Designing an antibody against a NifU family protein

The target is a NifU family protein from a Chlorobiota bacterium, possibly just one domain of it: MNNDNVIERIQSILSQIRPTLKKDGGDIEFVRYEEDIGVVEVRFLGQCAQCPMQLMTLRAGVERWLLAGIPSLKRIEAVR

The starting antibody Fv has these heavy and light chains: VH: EVQLVESGGGLVQPGGSLRLSCAASGFTLKNKPMSWVRQAPGKGLEWVATIMTREDDTYYLDSVKGRFTISRDSSKNTLYLQMNSLRAEDTAVYYCAPGVSREFDYWGQGTLVTVSS VL: DIQMTQSPSSLSASVGDRVTITCKASQNILELLAWYQQKPGKAPKTLIYLASNLHTGVPSRFSGSGSGTDFTLTISSLQPEDFATYFCLQEFSAAPTFGQGTKVEIK

Structure prediction before any mutation:
Amino acid sequence: MNNDNVIERIQSILSQIRPTLKKDGGDIEFVRYEEDIGVVEVRFLGQCAQCPMQLMTLRAGVERWLLAGIPSLKRIEAVR
Amino acid sequence: EVQLVESGGGLVQPGGSLRLSCAASGFTLKNKPMSWVRQAPGKGLEWVATIMTREDDTYYLDSVKGRFTISRDSSKNTLYLQMNSLRAEDTAVYYCAPGVSREFDYWGQGTLVTVSS
Amino acid sequence: DIQMTQSPSSLSASVGDRVTITCKASQNILELLAWYQQKPGKAPKTLIYLASNLHTGVPSRFSGSGSGTDFTLTISSLQPEDFATYFCLQEFSAAPTFGQGTKVEIK
Repeated sequence: MNNDNVIERIQSILSQIRPTLKKDGGDIEFVRYEEDIGVVEVRFLGQCAQCPMQLMTLRAGVERWLLAGIPSLKRIEAVR
Repeated sequence: EVQLVESGGGLVQPGGSLRLSCAASGFTLKNKPMSWVRQAPGKGLEWVATIMTREDDTYYLDSVKGRFTISRDSSKNTLYLQMNSLRAEDTAVYYCAPGVSREFDYWGQGTLVTVSS
Repeated sequence: DIQMTQSPSSLSASVGDRVTITCKASQNILELLAWYQQKPGKAPKTLIYLASNLHTGVPSRFSGSGSGTDFTLTISSLQPEDFATYFCLQEFSAAPTFGQGTKVEIK
């Protein structure tokens, strides 16, 4: 699976996640995929970006979804 | 070959403490989601705690929050569960397991924790 | 908290039978459901992840289907080694939860 196909897969998964985030006034965007180390950088937006405990819970759920769906992925990073 | 081996179980009085260990071989625990799952005698499976890819990214069953701490030592390739203020309802076999089912299909053999007077 | 309800709680079937086990989630969990097999005295073993993907080394007689709230594990032709208890697990939330289990007994 080439880099463009992995990014398309990531975006597809994030699209499935986004409605859940929007119910709580939040959103998520894809920032970058660092292929050589298996890291996806995402940015949490809106209300969910402002509560540390809520952000940790969302990060774990999002990471679990992406790890399950993307074989090459090692972890996510939440960036500002 | 991949193995997970739990240890540290035993008999303890209520209010006591135990530290469970799960030694991994054949793969590296660093940055891998890992869980502790327990099973009381004759009962089903109950998720207890998860550590995600980051060391400070931990989650707990409500009834064990504040009493149990999941951690890992990457230099020893070992997962831990520190259990404090143990109660009779914590009696179970404790399994070390993947935090995400896709990652791998192996669990440890379990270690028995018995909490009784 | 997401509750997972399995049915039936137990069943008896003959070798060669088609066996179906269901799992219902209290809310939409997308496809983030796994199935586990546990034989007496043994640790659980992963059969299926993401509702329908067979884990490595799992026989093709096992299959999973469903999304949202309703999920099914099917054994197309039951074998003697399939005597076990089966559990579903939701992995949608930060706090995964197991179903209560389904015991499969071979006649």

The site is largely helical, running from target M56 to A68. Heavy CDR-H2 covers M56, T57, A60 and E63, CDR-H3 lies against R64, L67 and A68, and the light chain meets R64, W65 and A68. Residues marked heavy or light belong to the antibody, numbered sequentially along each chain, and all others belong to the target. All structures and binding effects here are computed, not measured. The baseline is the best design so far, initially the starting antibody.

What happens with heavy D56R and light S93K? Heavy D56 only grazes M56, and light S93 hydrogen-bonds to R64 through its backbone.

Result: Predicted binding is essentially unchanged, and the baseline stays. Both contacts persist, though heavy M52 loses A60. Neither position seems to rely much on its side chain, which may be why the positive charges are tolerated.

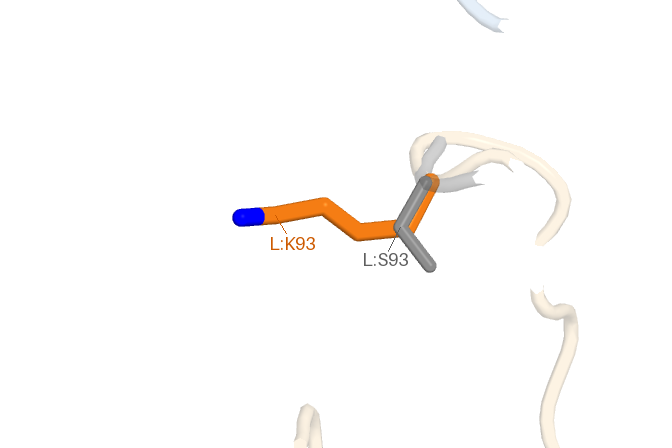
Light S93K, with no target residue near enough to draw; close-ups show old side chains in gray, new ones in orange and target residues in blue. Dashes in these pictures mark polar contacts in a single prediction; some don't hold up in repeat predictions, and the text doesn't count them.

How do heavy V100A and light A94T fare? Heavy V100 packs against R64, L67 and A68, while light A94 brushes T57, A60 and R64.

Result: The calculation strongly disfavors the pair, so the baseline holds. No reliable pose emerges. Alanine may leave a gap against the helix, or threonine may crowd it.

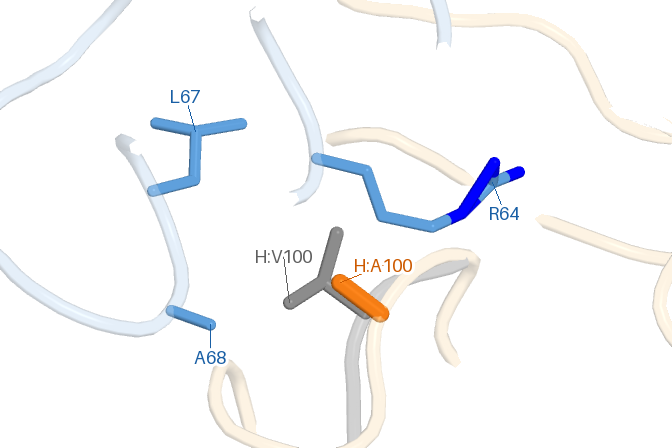
Heavy V100A laid onto the baseline pose, with target R64, L67 and A68.

What about heavy T50E and R102L with light L50A and F92D? Heavy T50 grazes R64, and heavy R102 packs against A68 and P71 and hydrogen-bonds to the A68 backbone. Light L50 rests on A68, and light F92 meets W65 through packing and a backbone hydrogen bond.

Result: These swaps are predicted to be very harmful and are dropped. With no trustworthy pose, we can only suspect that stripping nonpolar cover from W65 and A68 contributes.

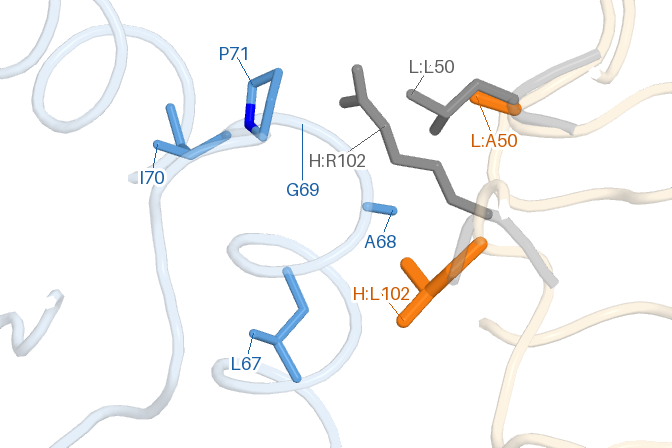
Heavy R102L and light L50A laid onto the baseline pose, near target L67, A68 and P71.

Suppose heavy T53I and R102Y join light E91M and S93L? Heavy T53 hydrogen-bonds to E63 and packs against it and R75, and heavy R102 holds A68 and P71. Light E91 packs against R64, which the light S93 backbone also binds.

Result: Predicted binding is greatly reduced, and the baseline remains. The pose is uncertain. Isoleucine cannot replace the hydroxyl facing E63, but that is only one possible cause.

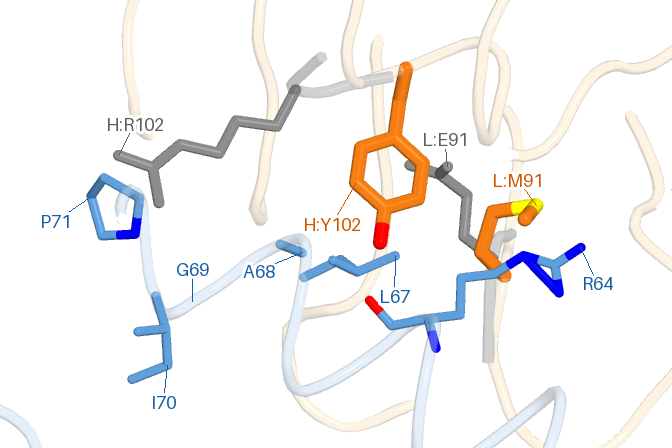
Heavy R102Y and light E91M laid onto the baseline pose, near target R64, A68 and P71.

What do heavy P33M and R54L do? Heavy P33 lies against L67, and heavy R54 forms a salt bridge with E77 while sitting near the like-charged R59.

Result: The pair is predicted to destabilize the complex and is not kept. The methionine moves to E63 and R64, and the leucine packs against R59 and I76 through A78. New polar contacts appear, including a salt bridge from heavy E55 to R59, but apparently do not repay the lost L67 packing and E77 bridge.

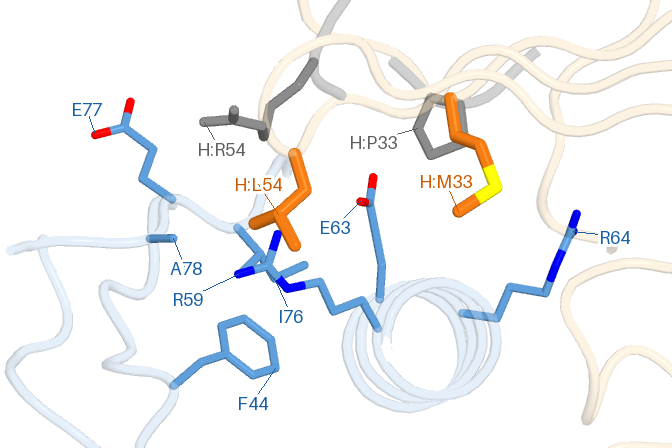
Heavy R54L and P33M, with the old binder laid onto the new pose, near target R59, E63, R64 and E77.

How does the complex respond to heavy P33G and light L32F? The proline packs against L67, and the leucine against W65.

Result: The calculation heavily disfavors this candidate, leaving the baseline in place. It finds no dependable pose. Glycine may loosen CDR-H1, or phenylalanine may be too bulky beside W65.

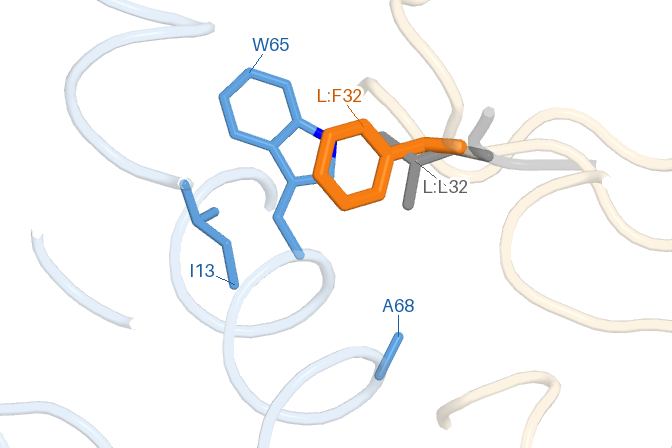
Light L32F with target I13, W65 and A68.

What follows from heavy Y59F with light F92L, S93T and A94G? Heavy Y59 packs against M56, T57 and A60 and hydrogen-bonds to the M56 backbone. In CDR-L3, light F92 holds W65, light S93 binds R64, and light A94 skims the helix.

Result: Predicted binding is improved, and this becomes the baseline. Heavy F59 keeps the packing without the hydrogen bond. Light L92 leaves W65, light T93 retains R64, and the light G94 backbone bonds to T57. Light E31 and L50 now pack against W65, and light L30 against I17. Smaller residues may let CDR-L3 settle closer, though no swap is tested alone.

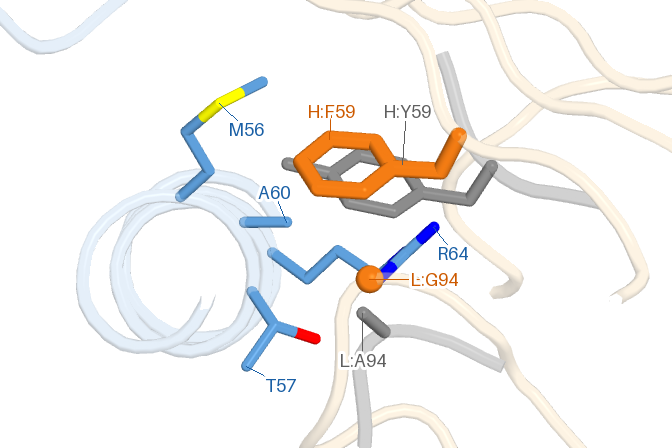
Heavy Y59F and light A94G with target M56, T57, A60 and R64.

What if heavy F59V and light G94M come next? The phenylalanine covers M56, T57 and A60, and the glycine backbone bonds to T57.

Result: The swaps are predicted to be harmful, so the baseline stands. Valine reaches only A60, while methionine trades the T57 bonds for packing against L58 and G61. Light L30 also loses I17 and W65. This stretch probably suits a broad ring and a closely approaching backbone.

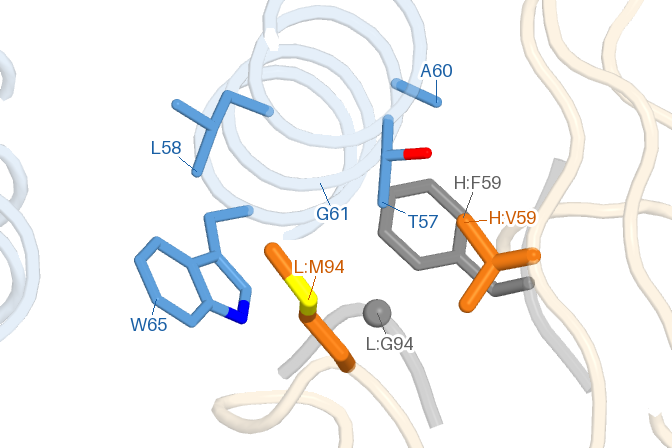
Light G94M and heavy F59V, with the old binder laid onto the new pose, near target T57, L58, A60 and G61.

Where do light E31I and P96S lead? Light E31 packs against W65 and hydrogen-bonds to it, and light P96 packs against R64.

Result: The calculation favors the pair, and both are carried forward. Isoleucine packs against W65, serine hydrogen-bonds to R64, and light T93 gains packing against T57. Each swap plausibly matches its partner, with a nonpolar chain for the indole and a hydroxyl for the arginine.

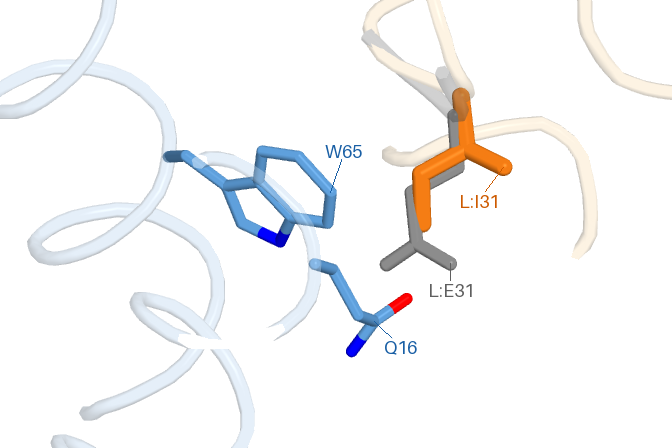
Light E31I with target Q16 and W65.

What is the effect of heavy K32T in CDR-H1 and F104D in CDR-H3? Neither old residue touches the target steadily.

Result: The pair is predicted to stabilize the complex greatly and enters the baseline. Neither new residue makes steady contact, while heavy R102 loses P71 and light T93 loses T57. The contacts do not explain the gain; loop shape or overall charge might.

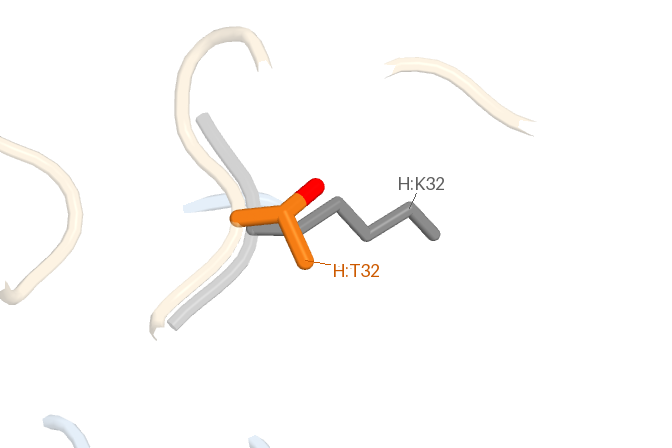
Heavy K32T, with no target residue near enough to draw.

How do light I31M and L50S compare? Both old residues pack against W65, and light L50 also covers A68.

Result: Predicted binding is sharply reduced, and neither swap is kept. Methionine only grazes Q16 and serine hardly reaches A68, from which heavy R102 and light Y49 also withdraw. Uncovering this nonpolar patch is the likely cost.

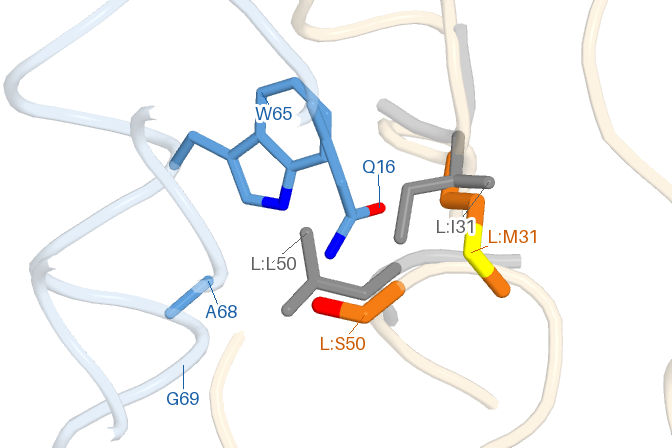
Light L50S and I31M with target Q16, W65 and A68.

What comes of heavy D57I and G99S? In the baseline, heavy D57 forms a salt bridge with R59, and the heavy G99 backbone bonds to R64.

Result: The calculation strongly disfavors them, and the baseline is retained. Isoleucine packs against M56 and R59 but offers no countercharge. Serine keeps the backbone bond, yet heavy T50 loses its hydrogen bond to R64 and packing at A68 thins. Either the missing charge or crowding by serine could be responsible.

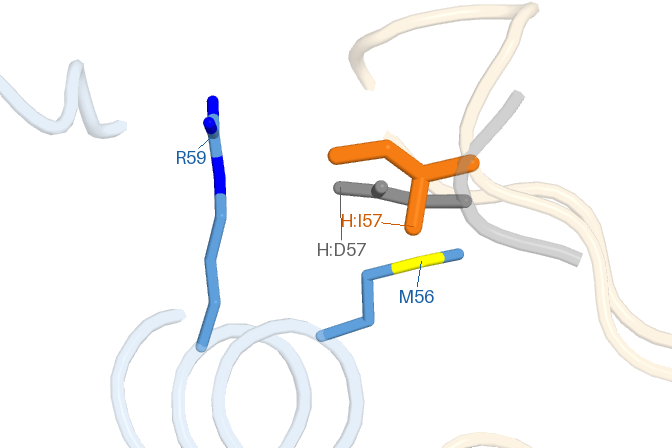
Heavy D57I with target M56 and R59.

What about heavy D57M with light L32D, T93D and S96T? Heavy D57 pairs with R59, light L32 packs against W65, and light T93 and S96 hydrogen-bond to R64.

Result: The set is predicted to destabilize the complex severely and is discarded. No credible pose is found. Losing the salt bridge and placing a charge beside W65 are both plausible causes.

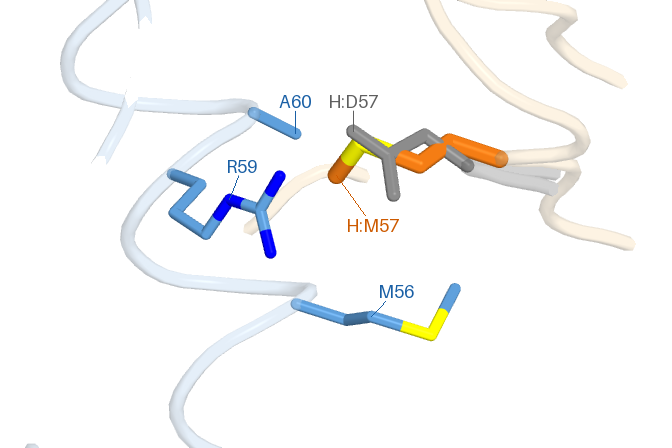
Heavy D57M with target M56, R59 and A60.

What happens when heavy M52F and F59Y accompany light L30I and I31E? Heavy M52 packs against A60, E63 and R64, heavy F59 covers M56, T57 and A60, and both light residues touch W65.

Result: Predicted binding is much reduced, so the baseline carries on. Heavy F52 and light I30 keep their partners. Tyrosine regains the M56 backbone bond but packs only against A60, glutamate leaves W65, and heavy T53 loses E63. The extra bulk may shift CDR-H2, although the four effects cannot be separated.

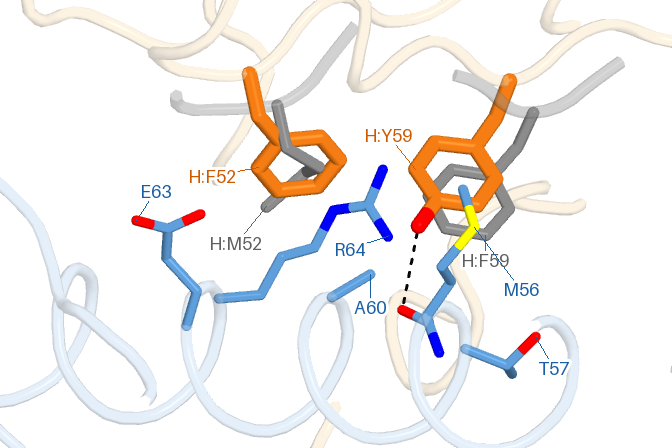
Heavy M52F and F59Y with target M56, T57, A60, E63 and R64.

How do light L30I and E91L fare? Light L30 packs against W65, and light E91 meets R64 through packing and a backbone hydrogen bond.

Result: The pair is predicted to be harmful and is not adopted. Both keep their packing, but the backbone bond disappears and light Y49 leaves A68, even as heavy R102 gains L67. Removing a negative charge beside R64 may also matter.

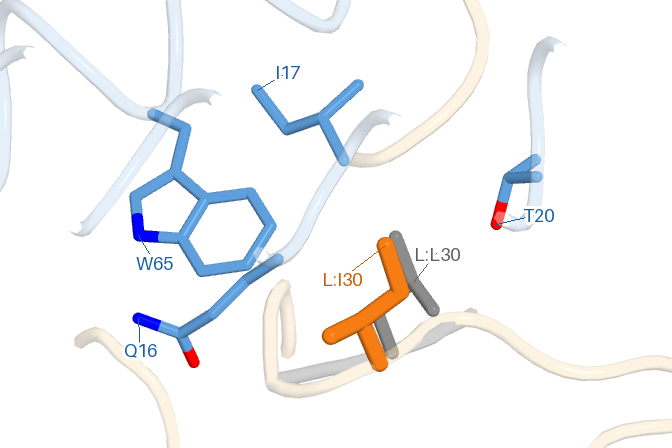
Light L30I with target Q16, I17, T20 and W65.

The best design overall carries heavy K32T, Y59F and F104D with light E31I, F92L, S93T, A94G and P96S. Its predicted binding is greatly improved over the start, with a confidently modelled interface: VH: EVQLVESGGGLVQPGGSLRLSCAASGFTLKNTPMSWVRQAPGKGLEWVATIMTREDDTFYLDSVKGRFTISRDSSKNTLYLQMNSLRAEDTAVYYCAPGVSREDDYWGQGTLVTVSS VL: DIQMTQSPSSLSASVGDRVTITCKASQNILILLAWYQQKPGKAPKTLIYLASNLHTGVPSRFSGSGSGTDFTLTISSLQPEDFATYFCLQELTGASTFGQGTKVEIK

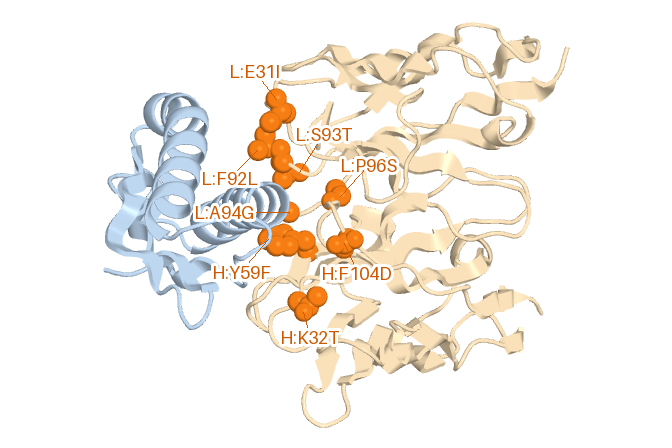
The final complex, with the target in pale blue, the binder in pale orange and the changed side chains as orange spheres.

What does this target want from a binder? Since the swaps come in groups, each preference is an inference. The predictions favor surrounding R64 with hydrogen bonds, from the hydroxyls of heavy T50 and light S96 and the backbones of heavy G99 and light E91, T93 and G94. They favor aliphatic side chains at light 30, 31, 32 and 50 around W65, with heavy P33 against L67 and heavy V100 and R102 and light Y49 and L50 over A68. In CDR-H2, they favor an acid at heavy 57 for R59, a hydroxyl at heavy 53 for E63, methionine at heavy 52, and a ring at heavy 59 across M56, T57 and A60. Away from direct contact, heavy T32 and D104 are favored together.

The calculations advise against shrinking or adding charge to the nonpolar cover of W65 and A68, giving up the polar partners of R59, E63 and R64, and putting bulk at light 94.